A glutamine projecting from a helix lay at the heart of the binding site on UPF0235 protein ENJ00_10210, from Planctomycetota. The binder was an antibody Fv. Computation, not experiment, supplied every structure and every effect on binding described here.

Target (possibly one domain of the protein): MSPIEPTDGGVLIRIKAVPGAKREQIAGRLGDRLKVKVSAPPEAGKANKAICAIIAKQLAVKSAAVEVIKGMSNPEKTIRVLGISAEVARDRLGLGEESA

Starting design: VH: QVQLQESGPGLVKPSETLSLTCTVSGFSISNAFLNWIRQPPGKGLEWIGIILPLGITSYNSAVKSRVTISKDTSKNQFSLKLSSVTAADTAVYYCARLDIDIESESIEDYWGQGTLVTVSS VL: DIQMTQSPSSLSASVGDRVTITCRASQSVSNLLNWYQQKPGKAPKLLIYYASKLESGVPSRFSGSGSGTDFTFTISSLQPEDIATYYCQQTYLFPYTFGQGTKLEIK

This is the structural model for those sequences.
């Protein structure tokens, strides 16, 4: 099952967050989740803001369009992104050549 | 002031690896969309590939089996390696920042001056 | 991959003429279409982005229109300094692709 699910007006992205990394990056796929390394400490509020910021940069959307909607205190999170199609989101997250 | 500058050997032997570095000043590459483009003499522009902020790369289908783009944020540099070159890889090579914001319809477009790489025995 | 087809491949026109160059995409690229000008020995220069938006410092005689698959680039009154090769480029999906170019000469 793809980490990316189309929605009305955008996409949902399922991730596994890995806080405290030296370098922010997408570190591959873990089942139906993208593994995302962030440098922010594990406190849920700081990690969530960092995750939204780097996803917004990667997808080239405004920060306001990106929100954690599930897993606020859990490394397994669901991110809502508005204003982007699933096709473009897959492409920019390195999933365009894998199954949708 | 933004500046991108390509550097590397201008002459590469067939079957060897073409290796170029783009040195960047005026912005941090960590959050930039960083591209390589080439132009064979007298011919059109050909996009080679890109590296995105979170390290995802995407490559032109014609060269993707031979190309690697990487970045070193500590040196503010990104690089191109193209293996197994032939005369068809002779071109002017450009590095460029092409940040296209899908939602806000804004763009950051900066190019290096280009460097000629000749593949010859 | 999205193929970009420019027409014409070359064009000769007089100073003051209206010049039109077209670009067709093999599938929709929405409005994520750029137009570049390239003079000999120089890097390409962005003129138009998002199909119709004029880059800062670009003269108003340049314009662009279209969306989806069919795009048009226009020079309203050709000037001698407009001699160049012009390229469209889609940035909707990877791989990004350029048209083959249109070489513009003064008659």
């Amino acid at each position: 099952m793809s980490p990316i699910e189309p929605t009305d007006g955008g996409v949902l992205i399922r991730i596994k967050a890995v806080p405290g990394a030296k370098r922010e990056q997408i570190a591959g796929r873990l089942g139906d989740r993208l593994k995302v390394k962030v440098s922010a400490p594990p406190e849920a509020g700081k990690a969530n803001k960092a995750i939204c910021a780097i996803i917004a940069k990667q997808l080239a959307v405004k920060s306001a369009a990106v929100e954690v909607i599930k897993g606020m205190s859990n490394p397994e999170k669901t991110i809502r992104v508005l204003g982007i199609s699933a096709e473009v989101a897959r492409d920019r997250l390195g999933l365009g050549e894998e199954s949708a | 002031q933004v500046q991108l500058q390509e550097s590397g050997p201008g002459l590469v032997k067939p079957s060897e690896t073409l290796s170029l570095t783009c040195t960047v000043s005026g912005f941090s590459i960590s959050n930039a969309f960083l591209n390589w483009i080439r132009q064979p003499p007298g011919k059109g522009l050909e996009w080679i590939g890109i590296i995105l902020p979170l390290g995802i790369t995407s490559y032109n289908s014609a060269v993707k089996s031979r190309v690697t783009i990487s970045k070193d944020t500590s040196k503010n540099q990104f690089s191109l390696k193209l293996s197994s070159v032939t005369a068809a890889d002779t071109a002017v090579y450009y590095c460029a920042r092409l940040d296209i914001d899908i939602e806000s319809e804004s763009i950051e477009d900066y190019w290096g001056q280009g460097t000629l790489v000749t593949v010859s025995s | 991959d999205i193929q970009m087809t420019q027409s014409p491949s070359s064009l000769s026109a007089s100073v003051g003429d209206r010049v039109t160059i077209t670009c067709r995409a093999s599938q929709s690229v929405s409005n994520l279409l750029n137009w570049y000008q390239q003079k000999p020995g120089k890097a390409p220069k962005l003129l138009i982005y998002y199909a119709s938006k004029l880059e800062s410092g670009v003269p108003s005689r340049f314009s662009g229109s279209g969306s989806g698959t069919d795009f048009t680039f226009t020079i309203s009154s050709l000037q001698p300094e407009d001699i160049a090769t012009y390229y469209c480029q889609q940035t909707y999906l990877f791989p990004y692709t350029f048209g083959q170019g249109t070489k513009l000469e003064i008659k």

H: and L: mark the binder's heavy and light chains, and residues without a prefix are the target's. Numbering is sequential along each chain, not by an antibody scheme.

That glutamine, Gln58, met H:Leu52 and H:Leu54 of CDR-H2, a loop that also reached the strand at Ile26. CDR-H1 touched Lys57, CDR-H3 met the loop from Ala60 to Lys62, and CDR-L3 lay along the helix carrying Glu87 to Arg92.

## Round 1: H:I56K

What H:I56K did to predicted binding was weaken it greatly. H:Ile56 had nestled against Ile26, Leu93 and Gly94, whereas the lysine variant could not be placed reliably. This nonpolar patch probably offered little to compensate for burying a charge.

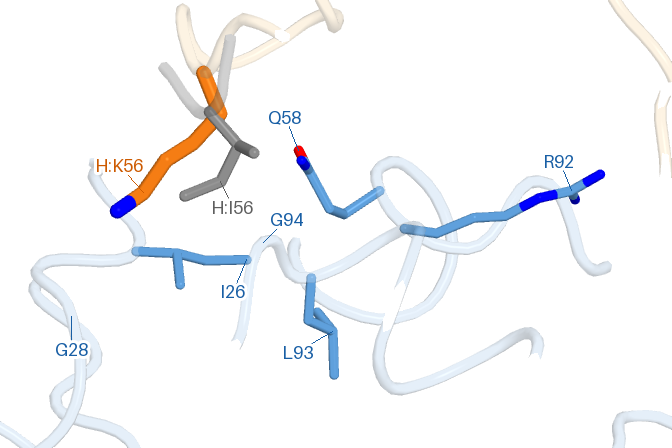
H:I56K near Ile26, Leu93 and Gly94, with the old side chain gray, the new one orange and target residues blue. Each close-up shows one of several predicted models, with close polar atoms joined by dashes; the discussion ignores those that don't recur across predictions.

## Round 2: H:N31E

The H:N31E variant's computed binding fell far below that of the best design so far. H:Asn31 had rested against Lys57. A glutamate might seem a natural partner for that lysine, but no dependable complex emerged, and the contacts did not explain why.

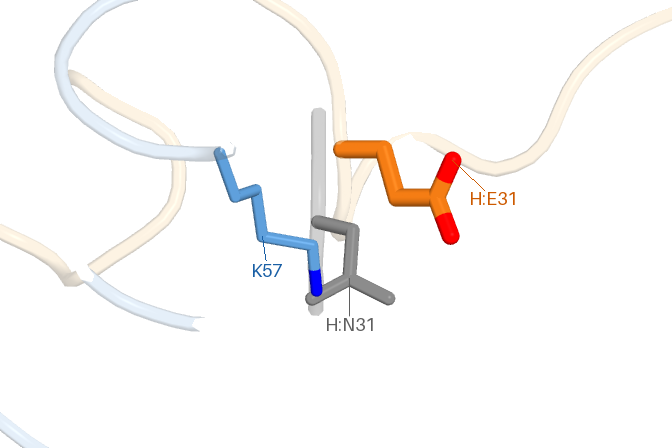
H:N31E beside the target's Lys57.

## Round 3: H:P53L, H:L54M, L:L93N

H:P53L, H:L54M and L:L93N: a much worse predicted binder. H:Pro53 had only grazed the target, but H:Leu54 had fitted among Glu24, Gln25, Ile26, Ile54 and Gln58, and L:Leu93 against Glu87, Val88 and Asp91. The variant's placement was uncertain. Losing the proline's rigidity or either leucine's fit could have been responsible.

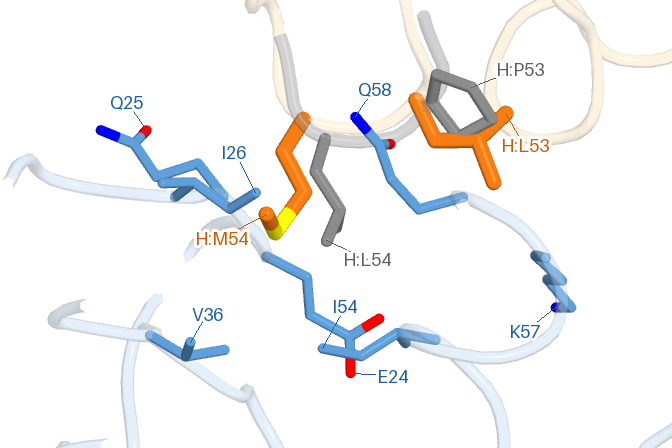
H:L54M and H:P53L, laid onto the earlier pose, near Ile26, Ile54, Lys57 and Gln58.

## Round 4: H:L54I

Against the best design so far, H:L54I was predicted to leave a far poorer binder. The backbone of H:Leu54 had hydrogen-bonded to Gln58 and to the backbone of Ile26; with isoleucine, no convincing arrangement appeared. Isoleucine is similarly hydrophobic but branches nearer the backbone, which may have crowded this close approach.

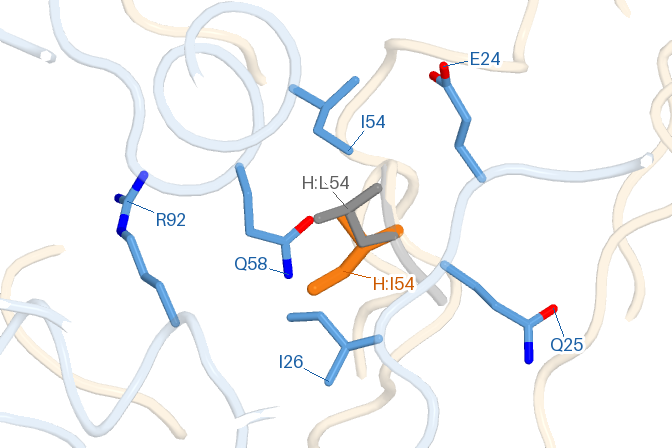
H:L54I, laid onto the earlier pose, among Gln25, Ile26, Ile54 and Gln58.

## Round 5: H:L52F, H:E103R, L:Y92H

Together, H:L52F, H:E103R and L:Y92H sharply weakened modelled binding. H:Leu52 had touched Gln58 and Arg92, H:Glu103 had met Lys62, and L:Tyr92 had leaned on Val88. The variant lacked a trustworthy fit. Extra bulk near Gln58 or positive charge near Lys62 might have interfered, but no single edit could be blamed.

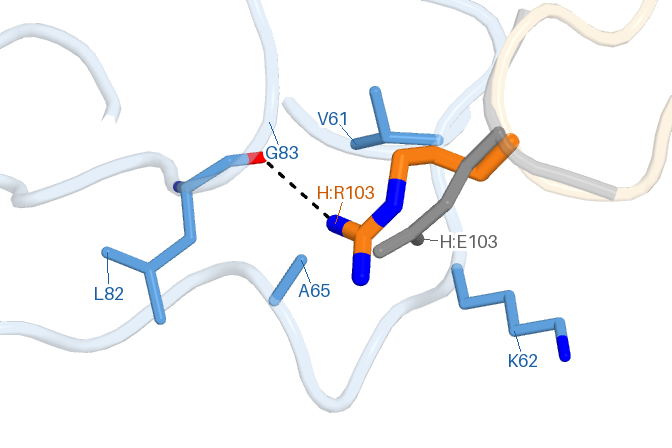
H:E103R near Val61, Lys62 and Gly83.

## Round 6: H:E103F, L:T91I, L:Y96R

The variant with H:E103F, L:T91I and L:Y96R greatly underperformed the best design so far in predicted binding. H:Phe103 met Val61 and Gly83 instead of Lys62, while L:Ile91, like the threonine, only skimmed Arg92. L:Arg96 put a positive charge close to that same arginine, and H:Leu54 lost its backbone bond to Ile26. Repulsion and the lost bond plausibly outweighed the gains, including a hydrogen bond from L:Tyr92 to Glu87.

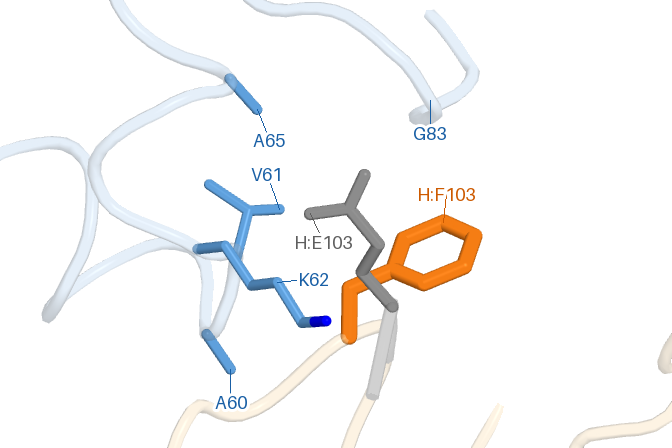
H:E103F beside Val61, Lys62 and Gly83.

## Round 7: H:I56S, H:I102L, L:F94K

H:I56S, H:I102L and L:F94K: a far worse binder, as computed. H:Ile56 had covered the Ile26 patch, H:Ile102 had bonded backbone to backbone with Ala60, and L:Phe94 had lain across Asp91 and Arg92. The new contacts could not be established, though replacing hydrophobic side chains with serine and lysine may have removed needed packing.

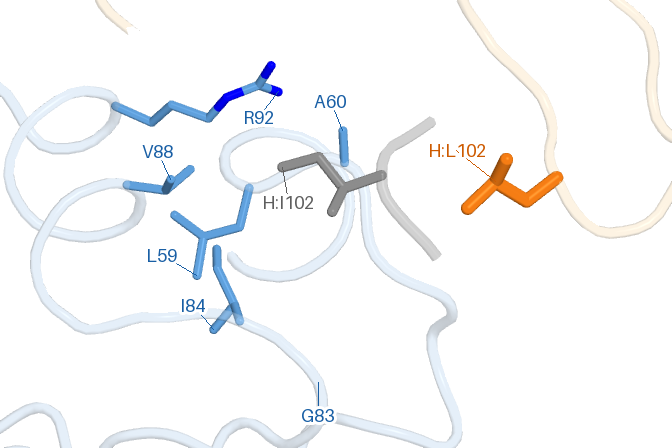
H:I102L, laid onto the earlier pose, near Leu59, Ala60 and Arg92.

## Round 8: L:L93H

L:L93H was predicted to leave a poorer binder than the best design so far. Histidine traded the leucine's packing along Glu87, Val88 and Asp91 for a hydrogen bond to Asp91. H:Phe33 and H:Pro53 gained contact, but H:Leu54 again lost its backbone bond to Ile26. The polar contact apparently could not replace the leucine's fit.

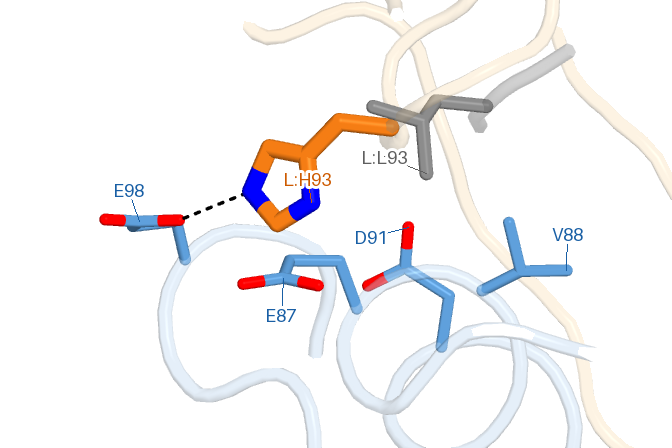
L:L93H beside Glu87, Val88 and Asp91.

## Round 9: H:L54I, L:L93M, L:F94L

What H:L54I, L:L93M and L:F94L did to expected binding was weaken it severely. The antibody docked differently: H:Ile54 met Gly83, L:Met93 brushed Arg80 and L:Leu94 reached Asp8. All three stayed hydrophobic yet lost their old partners, suggesting that the original arrangement depended on side-chain shape.

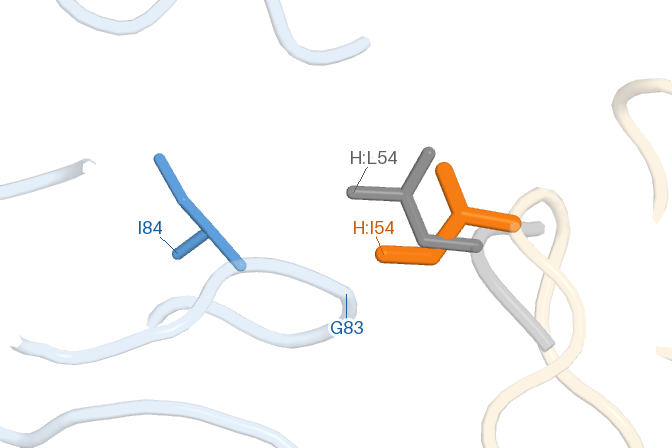
H:L54I near Gly83 and Ile84, with the old binder laid onto the new pose.

## Round 10: H:S104T

The H:S104T variant's predicted binding outperformed the best design so far, until then still the starting design, and the edit was carried forward. In CDR-H3, H:Ser104 had scarcely reached Lys62, and threonine made no lasting target contact, although H:Pro53 now pressed against Gln58. The benefit may have been indirect, with the branched threonine steadying its loop.

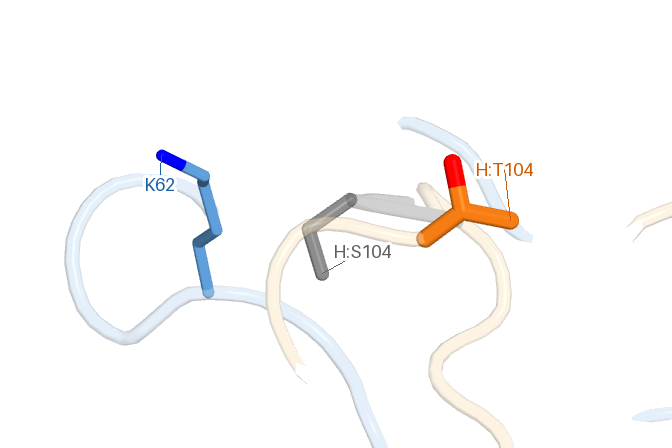
H:S104T near the target's Lys62.

## Round 11: H:F33Y, H:L52I, H:I56S

H:F33Y, H:L52I and H:I56S: a much worse modelled binder. H:Phe33 of CDR-H1 and H:Leu52 had both leaned on Gln58, with H:Ile56 on its nonpolar patch. The variant found no reliable position, perhaps because the packing around Gln58 changed while serine left the patch less covered.

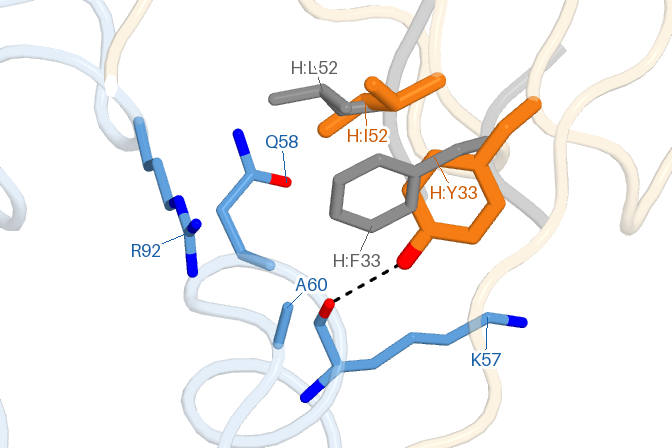
H:F33Y and H:L52I near Lys57, Gln58, Ala60 and Arg92.

## Round 12: H:F33Y, H:L52I, H:T104S

Against the best design so far, H:F33Y, H:L52I and H:T104S were predicted to leave a far poorer binder. Placement was again uncertain, even with H:Ile56 intact. An added hydroxyl or shifted branch near Gln58 may have fitted badly, but neither was tested alone, and the helpful threonine was also gone.

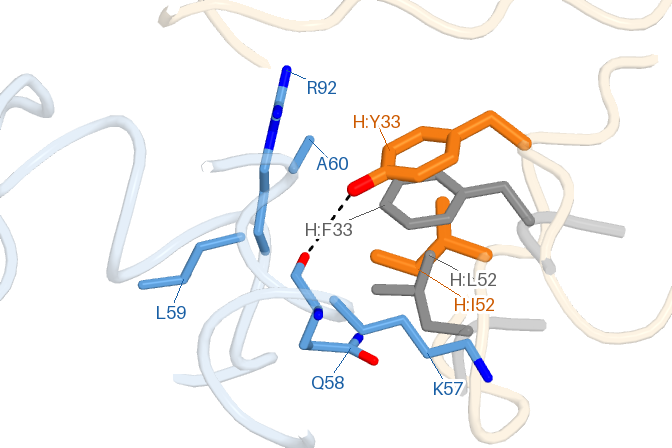
H:F33Y and H:L52I beside Gln58, Leu59, Ala60 and Arg92.

## Round 13: L:Y92H

What L:Y92H did to computed binding was strengthen it, and the edit was kept. Tyrosine had rested on Val88, which the smaller histidine hardly touched, so the contacts did not explain the gain. The same edit had appeared in round 5, showing that a losing combination can hide a useful change.

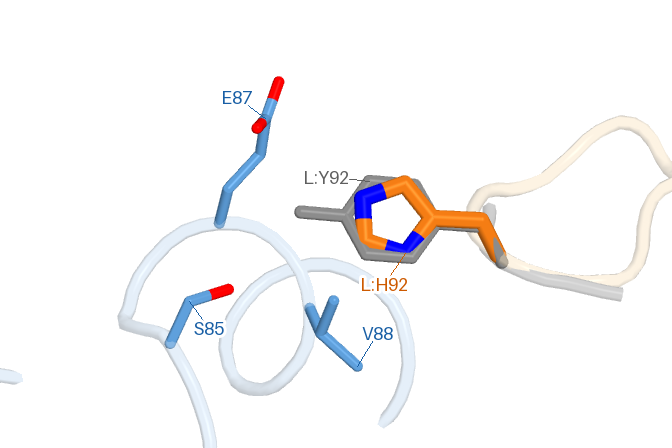
L:Y92H near Ser85, Glu87 and Val88.

## Round 14: H:I56W

The H:I56W variant's expected binding lagged far behind the best design so far. Isoleucine's fit against Ile26, Leu93 and Gly94 gave way to an ill-defined complex. Taken with the lysine result, this suggested a patch suited to a side chain both nonpolar and compact.

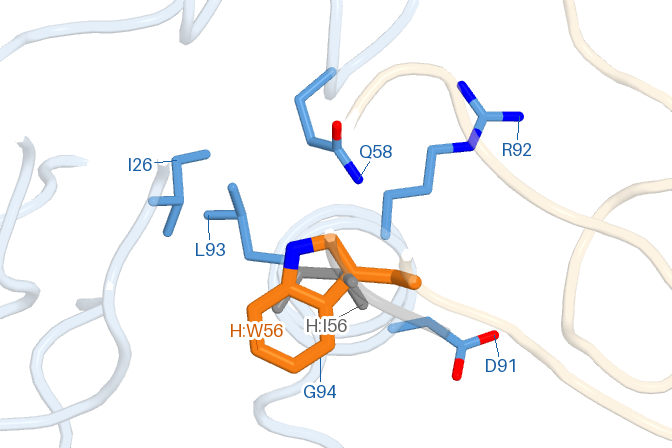
H:I56W among Ile26, Arg92, Leu93 and Gly94.

## Round 15: L:H92R

L:H92R: about the same predicted binding, so histidine stayed. Where histidine had merely brushed Val88, arginine lay against it, hydrogen-bonded to Ser85 and formed a salt bridge with Glu87. H:Phe33 also gained packing, but H:Ile102 lost its hold on Ala60, Val61 and Lys62. Gains and losses may have cancelled.

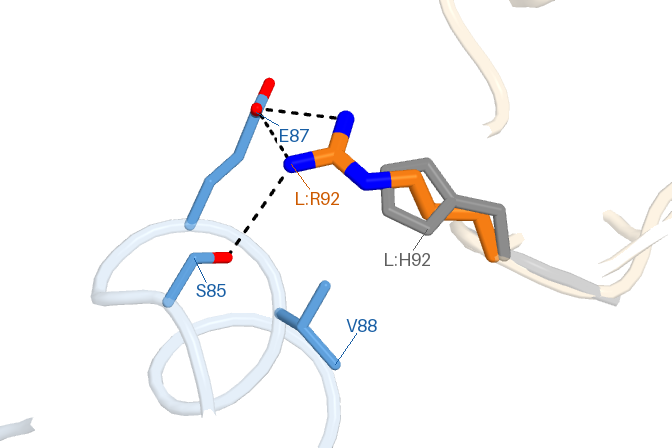
L:H92R beside Ser85, Glu87 and Val88.

## Round 16: L:L93I

Against the best design so far, L:L93I was predicted to leave a poorer binder. Isoleucine still touched Glu87, Val88 and Asp91. However, the framework residue H:Lys64 lost its salt bridge with Glu97, and CDR-H3 contacts rearranged, with H:Ile102 giving up packing against Ala60 and Lys62. The changed branching seemed to act across the interface.

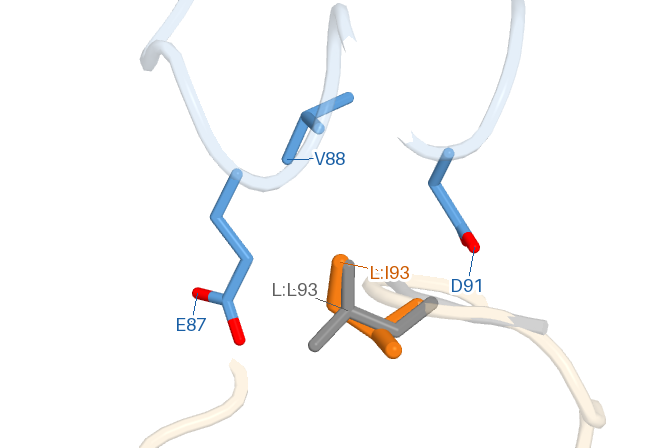
L:L93I against Glu87, Val88 and Asp91.

## Round 17: H:I56S, H:I102L, L:F94S

Together, H:I56S, H:I102L and L:F94S greatly weakened modelled binding. The antibody shifted, though H:Leu102 retained the isoleucine's partners. H:Ser56 hydrogen-bonded to the Gly94 backbone but left Ile26 and Leu93, while L:Ser94 bonded to Asp91 without the ring's packing against Asp91 and Arg92. The new hydrogen bonds probably did not repay the lost nonpolar contact.

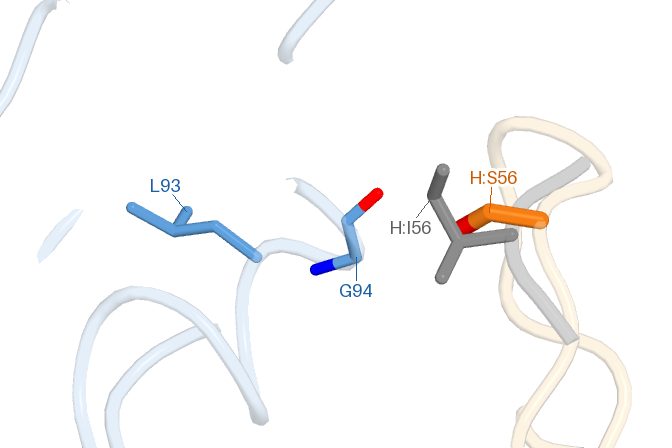
H:I56S near Leu93 and Gly94, with the old binder laid onto the new pose.

## Round 18: H:F33W, H:I102Q, L:H92R

The variant with H:F33W, H:I102Q and L:H92R outperformed the best design so far in predicted binding, and all three edits were kept. Where H:Phe33 had made only glancing contact, tryptophan covered Gln58, Ala60 and Arg92 and hydrogen-bonded to the Lys57 backbone. H:Gln102 preserved the packing from Ala60 to Lys62, bonding to the Ala60 backbone and, through its own backbone, to Lys62. L:Arg92 rested on Val88 and paired with Glu87.

Arginine alone had made little difference, so the gain probably involved the heavy-chain edits. Tryptophan and glutamine can each donate a hydrogen bond while still packing, but their contributions were not separated.

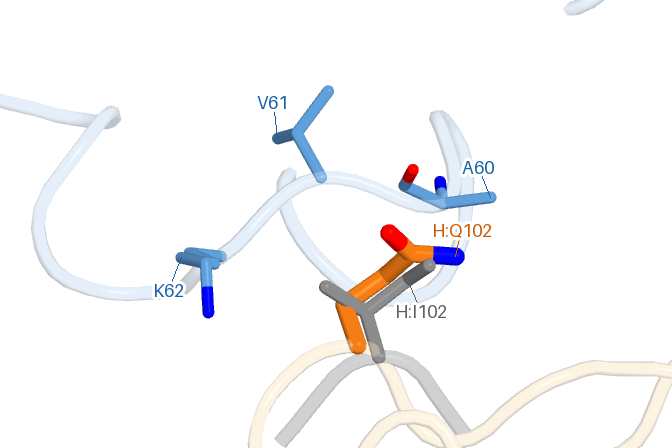
H:I102Q along Ala60, Val61 and Lys62.

## The resulting design

The overall best design carried H:F33W, H:I102Q, H:S104T and L:Y92R, the last reached by way of histidine. It was predicted to bind far better than the start, with a confidently modelled interface.

Final design: VH: QVQLQESGPGLVKPSETLSLTCTVSGFSISNAWLNWIRQPPGKGLEWIGIILPLGITSYNSAVKSRVTISKDTSKNQFSLKLSSVTAADTAVYYCARLDIDQETESIEDYWGQGTLVTVSS VL: DIQMTQSPSSLSASVGDRVTITCRASQSVSNLLNWYQQKPGKAPKLLIYYASKLESGVPSRFSGSGSGTDFTFTISSLQPEDIATYYCQQTRLFPYTFGQGTKLEIK

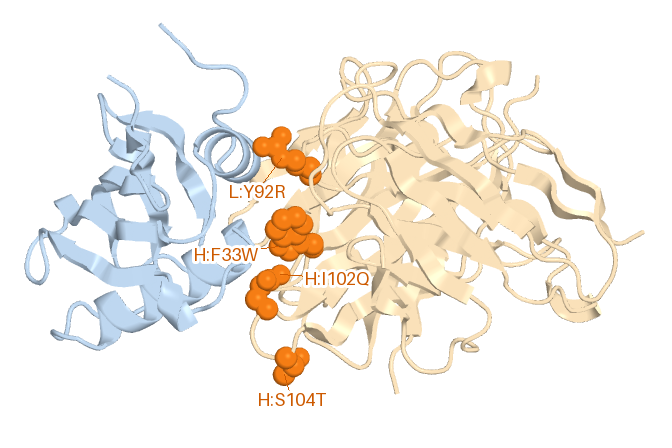
The final complex, with the target pale blue, the binder pale orange and side chains that differ from the start as orange spheres.

## What this target wanted

The predictions favored a precisely shaped hydrophobic core. In CDR-H2, that meant H:Leu52 against Gln58 and Arg92, H:Leu54 with its backbone bonded to Ile26 and Gln58, and compact H:Ile56 on the Ile26 and Leu93 patch. In CDR-L3, it meant L:Leu93 and aromatic L:Phe94 along the helix around Asp91.

Around that core, they favored a combination of side chains that both packed and made polar contacts: H:Trp33 by Lys57 and Gln58, H:Gln102 along the Ala60 loop, and L:Arg92 by Glu87, where histidine had done about as well. H:Asn31 was preferred to glutamate, and H:Thr104 to serine.

They argued against charge or bulk at H:Ile56, and against even isoleucine in place of H:Leu54 or L:Leu93. More tentatively, because the evidence came from combined edits, they disfavored positive charge near the target's Arg92 and small polar residues that gained a hydrogen bond at the expense of core packing.